# Editing a minibinder against a plant aminoacyl-tRNA synthetase

The target is an aminoacyl-tRNA synthetase class II (D/K/N) domain-containing protein from Mesangiospermae.

Target sequence: MVEPELAFADLEDDMNCAEAYVKFLSQWLLDNCLDDMQFMVKNFDKTATDRLKLVSSTPFERITYTDAVALLDKVTENKFEKAVEWGIDLASEHERYLTEVIFKKPAIVYNYPKGIKPFYMRLNDDDKTVAAMDVLVPKVGELSGSQREERYHVIEKRMLDQGLPLDPYQWYLDLRRYGTVRLWFRF

Starting binder: QDDEEDREVVASALFLLLQFFGDADPEDREEIRERALKILLRHISDPDEALRAFRDAVDEFEKSQ

This is the structural model for those sequences.
Amino acid sequence: MVEPELAFADLEDDMNCAEAYVKFLSQWLLDNCLDDMQFMVKNFDKTATDRLKLVSSTPFERITYTDAVALLDKVTENKFEKAVEWGIDLASEHERYLTEVIFKKPAIVYNYPKGIKPFYMRLNDDDKTVAAMDVLVPKVGELSGSQREERYHVIEKRMLDQGLPLDPYQWYLDLRRYGTVRLWFRF
Amino acid sequence: QDDEEDREVVASALFLLLQFFGDADPEDREEIRERALKILLRHISDPDEALRAFRDAVDEFEKSQ
């Protein structure tokens, strides 16, 4: 089960898949757990159903990490607990400000600094950022976190670029290859 | 195969549900988790797998706080 076609999947495809999956899960809750959601809305958070509907129906904003930092840096009247500068790992306060104040909708932030991301994430051509993304949802924060690199061929290439031996990590590479293949048989 | 994918969907959906109720009052968190567990047990037939999925979702949610 080996497919060269995964070698050409890009970050945009990953963002499309992540958005579609988050929308699917949000709709699944509405379709399959509506009575439970109504109970929880009544008792715990009256906004939750409307927020799920927003996620399932609204195109997500897409912004690079660099541009997101630039937007946050323009916020002079709101003192963040963690100061904003390029290279920081964004805290919940920054992520919430982006989705709740600036965009008012879910967002995908991508192309994070390499210094705050694991070695297995693809280094972009700028030598400064990696092809990573996070899905941010208003009033919730970060949901995905996730699956920073699902594609085994990208992990393998970055490990080779870093001069790391592959043999000790073959079990890890096999897990990613198996999951990727399962999704696509991918042609 | 389909059963494994269905369990993964249910577990992922419940993690999302916990996130959507993450700003609820702290005194309500146990009841929210009890409701989430009931949903897992209704949709995952193996109770040991449901409890593992629940524990994983709660642990991941607490790390995200």

All structures and binding outcomes here are predictions from modelling, not measurements.

## Variant 1: arginine 35 to isoleucine

In the starting design, our first baseline, Arg35 forms a salt bridge with the target's Asp36 and rests against its Phe39 and Met40. What does isoleucine do here?

Prediction: The variant is an equivalent predicted binder, and the baseline stays. Ile35 loses the bridge but keeps both nonpolar contacts and adds the target's Phe44, which may compensate.

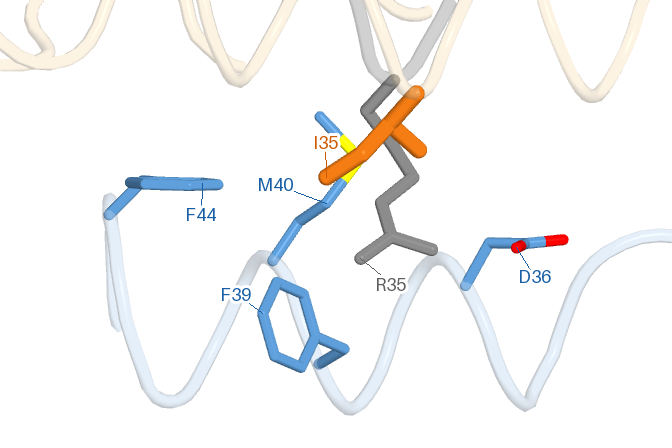
Arginine 35 to isoleucine near the target's Asp36, Phe39, Met40 and Phe44, with the old side chain gray, the new orange and target residues blue. Each close-up shows one of several predicted models, with close polar atoms joined by dashes; some don't hold up in repeat predictions, and the text doesn't count them.

## Variant 2: glutamate 5 to leucine

Glu5, early in the binder's first helix, has no consistent target contact. How does leucine compare?

Prediction: Leucine gives a better predicted binder, which becomes the baseline. The binder repositions, Leu5 meets the target's Ile155, and binder Glu8 pairs with target Arg151. The added hydrophobic contact probably helps, though the new placement may contribute too.

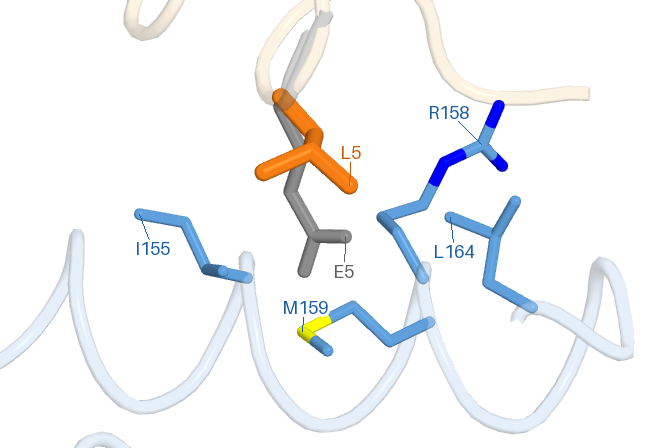
Glutamate 5 to leucine near the target's Ile155 and Met159, with the old binder overlaid on the new pose.

## Variant 3: glutamate 8 to arginine

Glu8 now pairs with the target's Arg151 and touches its Ile155. What follows from reversing the charge?

Prediction: The result is a much poorer predicted binder and is discarded. Arg8 finds no lasting partner, the pose changes, and binder Leu16 and Gln19 leave target Leu143. Repulsion from Arg151 is a likely cause.

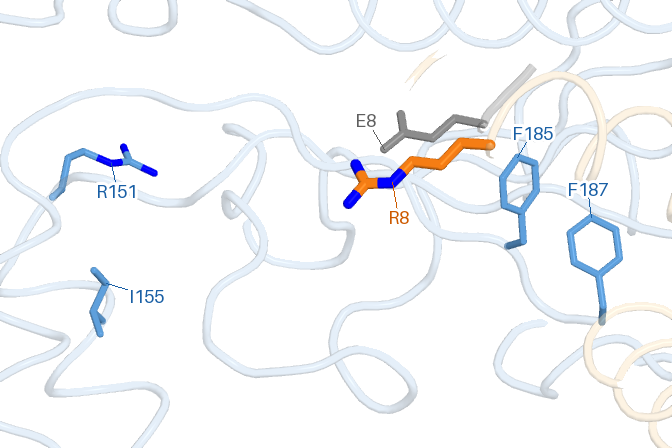
Glutamate 8 to arginine near the target's Arg151 and Ile155.

## Variant 4: alanine 11 to valine

Ala11, in the first helix, makes no regular contact with the target. Does a larger side chain matter?

Prediction: This is a comparable predicted binder, so the baseline stands. Val11 also stays out of contact. Binder Glu8 loses its bridge to target Arg151, suggesting that this particular pairing is dispensable.

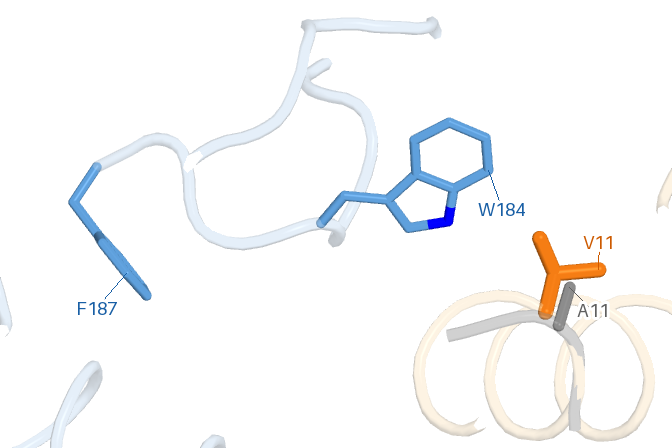
Alanine 11 to valine near the target's Trp184 and Phe187.

## Variant 5: phenylalanine 20 to tyrosine

Phe20 sits among the target's Arg51, Leu52, Val55, Val137 and Val140, with a backbone hydrogen bond to Arg51. What does adding a hydroxyl do?

Prediction: Tyrosine makes a far poorer predicted binder and is dropped. It hydrogen-bonds to the target's Ser26, but the binder shifts and the ring loses Val55 and Val137. This largely nonpolar pocket seems to accommodate the hydroxyl badly.

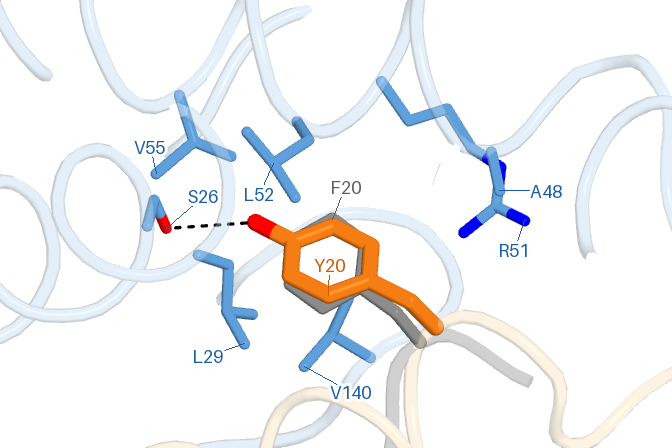
Phenylalanine 20 to tyrosine among the target's Ser26, Arg51, Leu52 and Val140.

## Variant 6: phenylalanine 15 to glutamate

Phe15, midway along the first helix, lacks a stable target contact. How does an acidic replacement fare?

Prediction: The variant is a poorer predicted binder and is not kept. Glu15 touches the target's Phe185, while binder Leu16 and Gln19 lose target Leu143. Phenylalanine may help its neighbours sit properly even without a firm contact of its own.

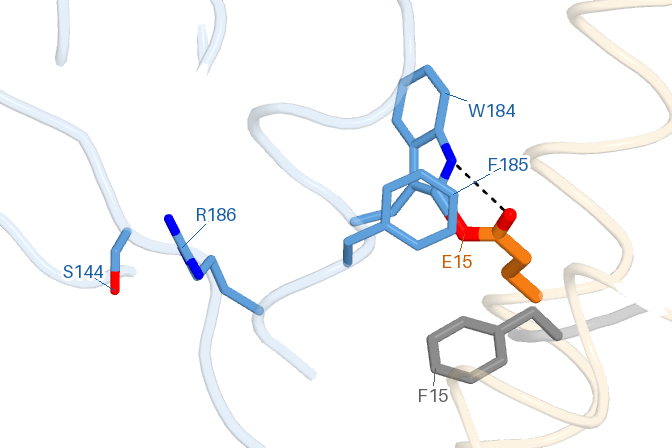
Phenylalanine 15 to glutamate near the target's Trp184 and Phe185.

## Variant 7: phenylalanine 20 to leucine

Phe20 lies against the target's Arg51, Leu52 and nearby valines. What happens with a smaller hydrophobic residue?

Prediction: A poorer predicted binder results, leaving the baseline in place. The pose moves, and Leu20 retains the backbone bond but nestles only against the target's Leu52. It probably fills too little of the pocket.

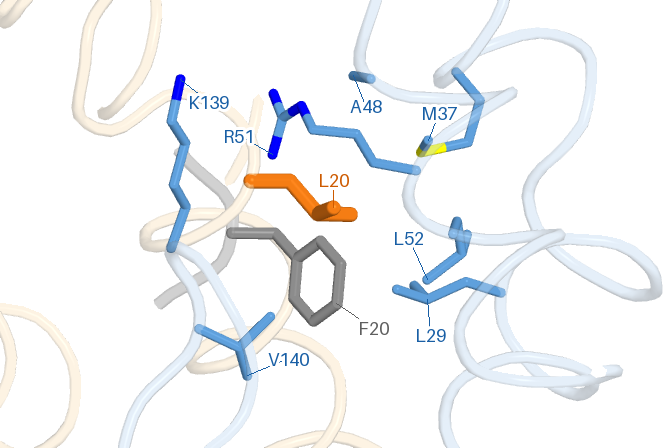
Phenylalanine 20 to leucine among the target's Arg51, Leu52 and Val140.

## Variant 8: phenylalanine 15 to tryptophan

Phe15 has no steady partner on the target. What does a bigger ring bring?

Prediction: Tryptophan yields a much poorer predicted binder and is set aside. It reaches the target's Phe185 and Phe187, but the binder moves and its Leu16 and Gln19 again lose target Leu143. Both replacements seem to disturb the neighbouring fit.

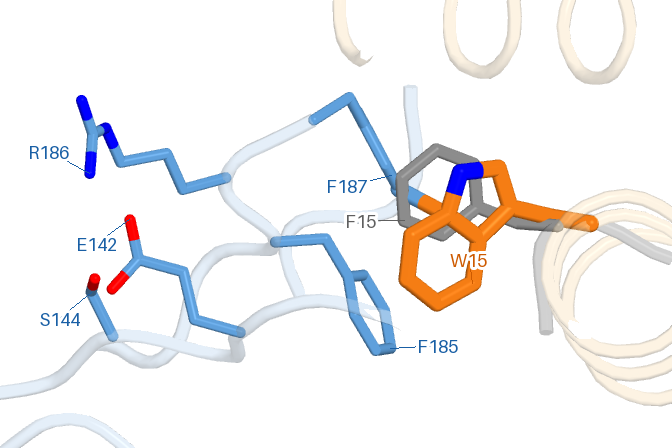
Phenylalanine 15 to tryptophan near the target's Phe185 and Phe187.

## Variant 9: valine 9 to isoleucine

Val9, in the first helix, leans on the target's Phe24 and Trp28. What difference does one more carbon make?

Prediction: This variant is a better predicted binder and takes over as the baseline. Ile9 keeps Phe24 and trades Trp28 for the target's Tyr172. In the adjusted pose, binder Leu5 meets target Arg176, binder Phe15 meets target Phe185, and binder Glu8 switches from target Arg151 to Arg182. The longer side chain plausibly seats the helix more snugly.

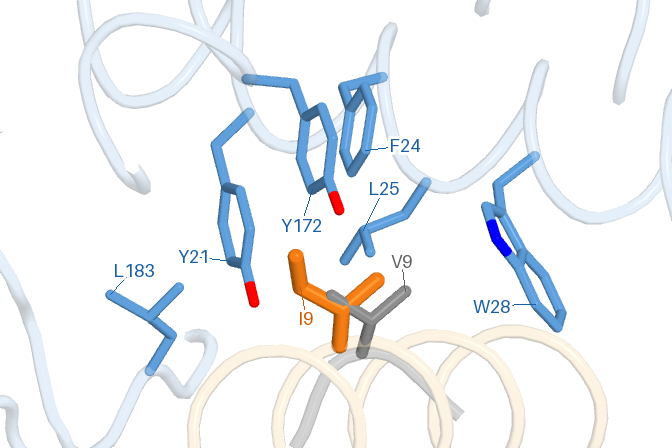
Valine 9 to isoleucine among the target's Phe24, Trp28 and Tyr172.

## Variant 10: serine 12 to asparagine

Ser12 touches the target's Leu25 and hydrogen-bonds to its Tyr21 and the backbone of its Leu183. How does an amide perform?

Prediction: Asparagine leaves an equally good predicted binder, and the baseline is unchanged. Asn12 preserves the Tyr21 bond and Leu25 contact but gives up the Leu183 bond, which appears optional.

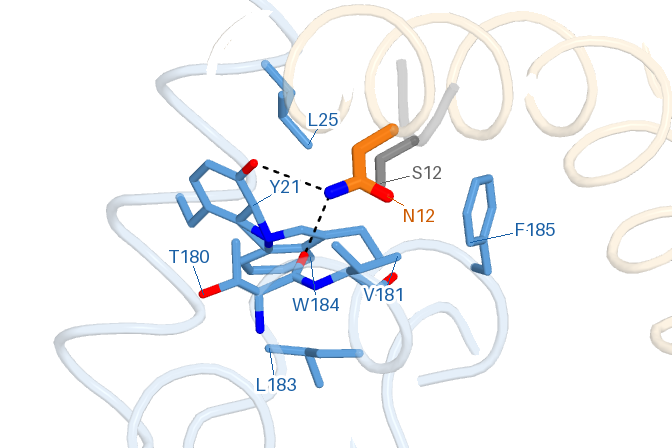
Serine 12 to asparagine near the target's Tyr21, Leu25 and Leu183.

## Variant 11: alanine 57 to valine

Ala57, in the third helix, only grazes the target's Trp184. What does extra bulk do?

Prediction: The variant is neither a better nor a poorer predicted binder and is not adopted. Val57 settles against Trp184, but this apparently peripheral contact adds little.

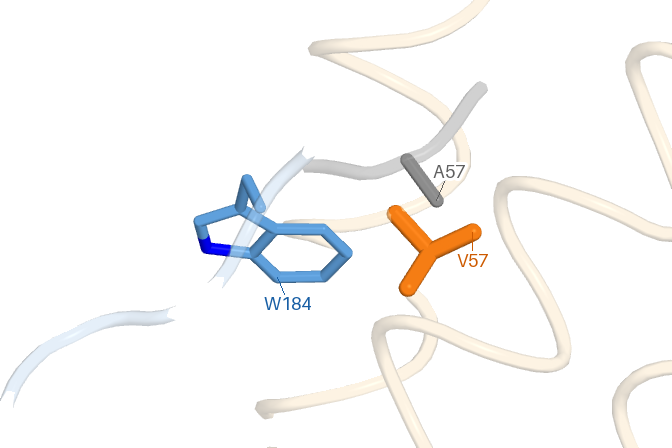
Alanine 57 to valine beside the target's Trp184.

## Variant 12: glutamate 8 to arginine

In the current baseline, Glu8 lies against the target's Arg182 in a salt bridge. How does charge reversal play out here?

Prediction: It produces a far poorer predicted binder and is rejected. Arg8 holds no contact, and binder Leu16 loses target Leu143. In both poses this position faces an arginine, so like-charge repulsion is a reasonable explanation.

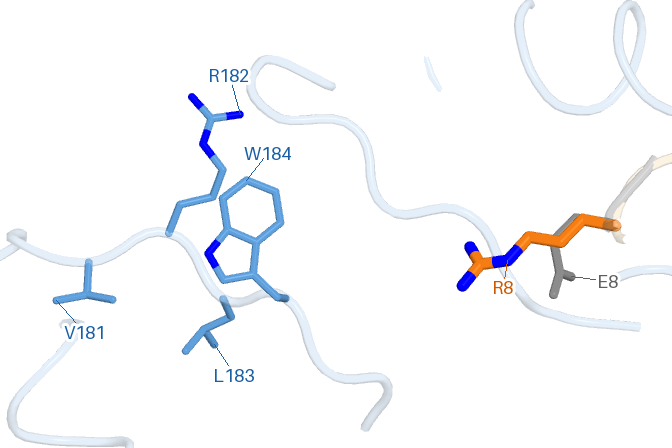
Glutamate 8 to arginine near the target's Arg182.

## Variant 13: arginine 42 to glutamate

Arg42, in the second helix, forms a salt bridge with the target's Asp36. What does the opposite charge do?

Prediction: We get a similar predicted binder and keep the baseline. Glu42 sits near the like-charged Asp36, but binder Lys38 takes over the bridge, perhaps offsetting the cost.

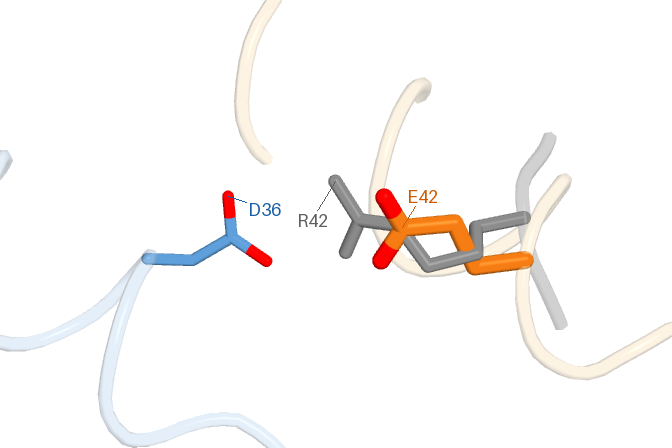
Arginine 42 to glutamate beside the target's Asp36.

## Variant 14: phenylalanine 20 to serine

Phe20 now contacts the target's Arg51, Leu52, Val137 and Val140. How does a small polar residue compare?

Prediction: Serine makes a much poorer predicted binder and goes no further. Only the backbone bond to Arg51 survives at this position. The pose shifts and binder Leu16 picks up Leu52 and Val140, apparently without making up for the missing ring.

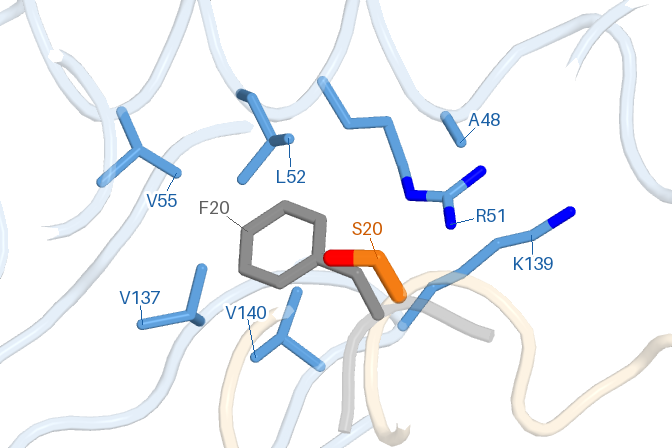
Phenylalanine 20 to serine among the target's Arg51, Leu52, Val137 and Val140.

## Variant 15: phenylalanine 20 to methionine

Phe20 occupies the pocket lined by the target's Arg51, Leu52, Val137 and Val140. What about a flexible hydrophobic chain?

Prediction: This is a poorer predicted binder, so phenylalanine stays. In a changed pose, Met20 touches the target's Ala48, Leu52 and Val140 but misses Val137, as does every replacement tried. The pocket seems to select for shape as well as hydrophobicity.

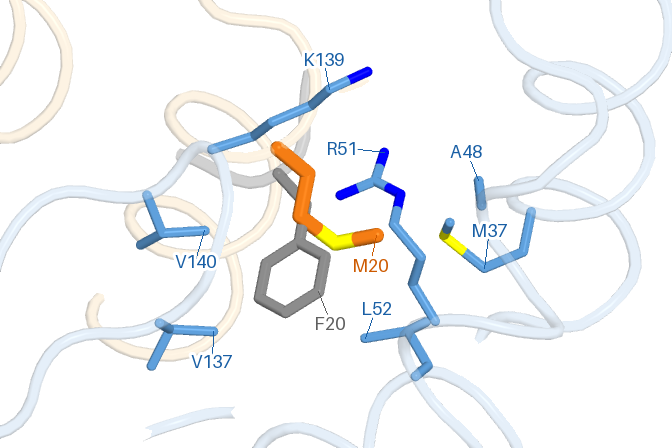
Phenylalanine 20 to methionine among the target's Ala48, Leu52, Val137 and Val140.

## Variant 16: histidine 43 to leucine

His43, in the second helix, rests on the target's Trp28. What does an aliphatic side chain do there?

Prediction: The edit gives a far poorer predicted binder and is left behind. Leu43 still touches Trp28, but the binder shifts, and its Leu5, Glu8 and Phe15 each lose a contact. Histidine's flat, polar ring may help set the orientation.

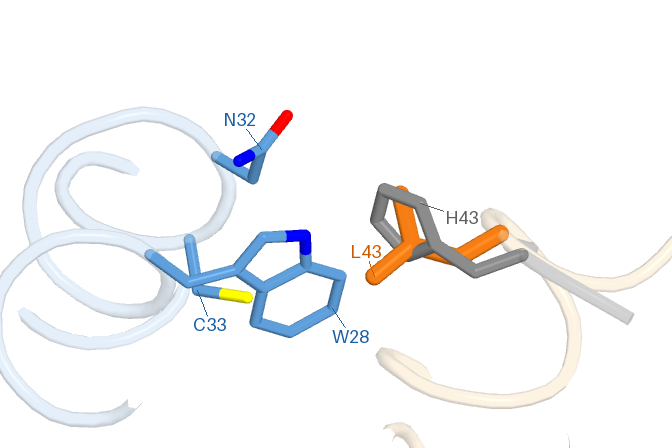
Histidine 43 to leucine beside the target's Trp28.

## Variant 17: isoleucine 32 to valine

Ile32, in the second helix, presses against the target's Met40 and Phe44. What is the effect of removing one carbon?

Prediction: Valine gives a much poorer predicted binder, so isoleucine remains. Val32 touches the same residues, and the contacts do not explain the drop. Looser packing is one possibility.

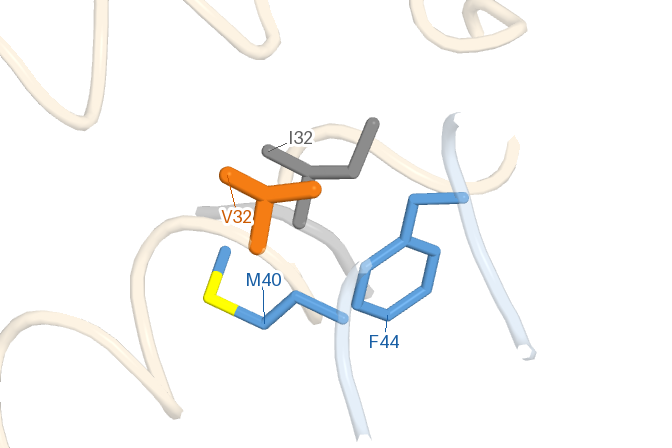
Isoleucine 32 to valine against the target's Met40 and Phe44.

## Variant 18: aspartate 6 to tryptophan

Asp6 hydrogen-bonds to the target's Tyr172 and forms a salt bridge with its Arg176. How does a large aromatic residue fare?

Prediction: The variant is a far poorer predicted binder, and the baseline holds. Trp6 meets the target's Trp28 instead, the pose changes, and binder Leu5 leaves Arg176. The ring contact probably cannot replace the lost polar interactions.

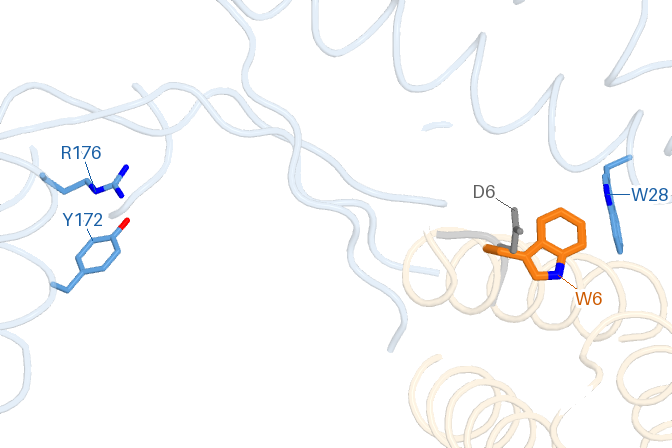
Aspartate 6 to tryptophan near the target's Trp28, Tyr172 and Arg176.

## The final design

The best design is variant 9, carrying glutamate 5 to leucine and valine 9 to isoleucine. It is a much better predicted binder than the start, with a confidently modelled interface.

Final binder: QDDELDREIVASALFLLLQFFGDADPEDREEIRERALKILLRHISDPDEALRAFRDAVDEFEKSQ

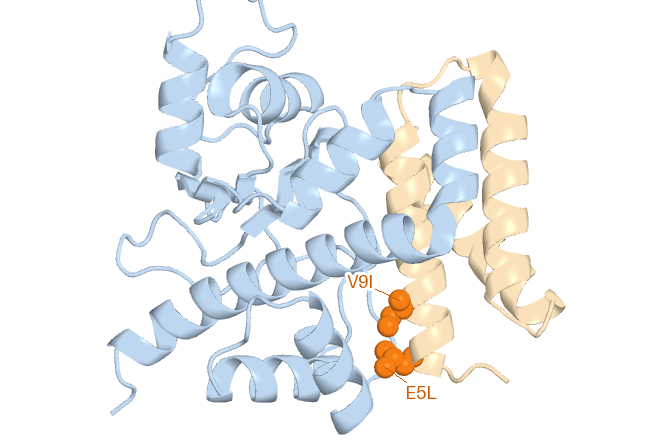
The final complex, with the target pale blue, the binder pale orange and the side chains changed from the start as orange spheres.

## What this target wants

The predictions favor a largely hydrophobic first helix. Binder Leu5 lies against target Leu175 and Arg176, and binder Ile9 against target Phe24 and Tyr172. Phenylalanine is preferred at binder position 15, beside target Trp184 and Phe185, and at 20, in the pocket around target Leu52, Val137 and Val140. Binder Leu16, Leu17 and Phe21 also make hydrophobic contacts but are untested.

The modelled interface also favors acidic binder residues at 6 and 8, facing target Arg176 and Arg182. In the second helix, it prefers Ile32 against target Met40 and Phe44, and His43 against target Trp28. Binder positions 11, 12, 35, 42 and 57 tolerate the edits tried, without predicted gain.

The predictions argue against a positive charge at binder position 8, tryptophan at 6 or 15, glutamate at 15, valine at 32, leucine at 43, and any tested substitute for Phe20.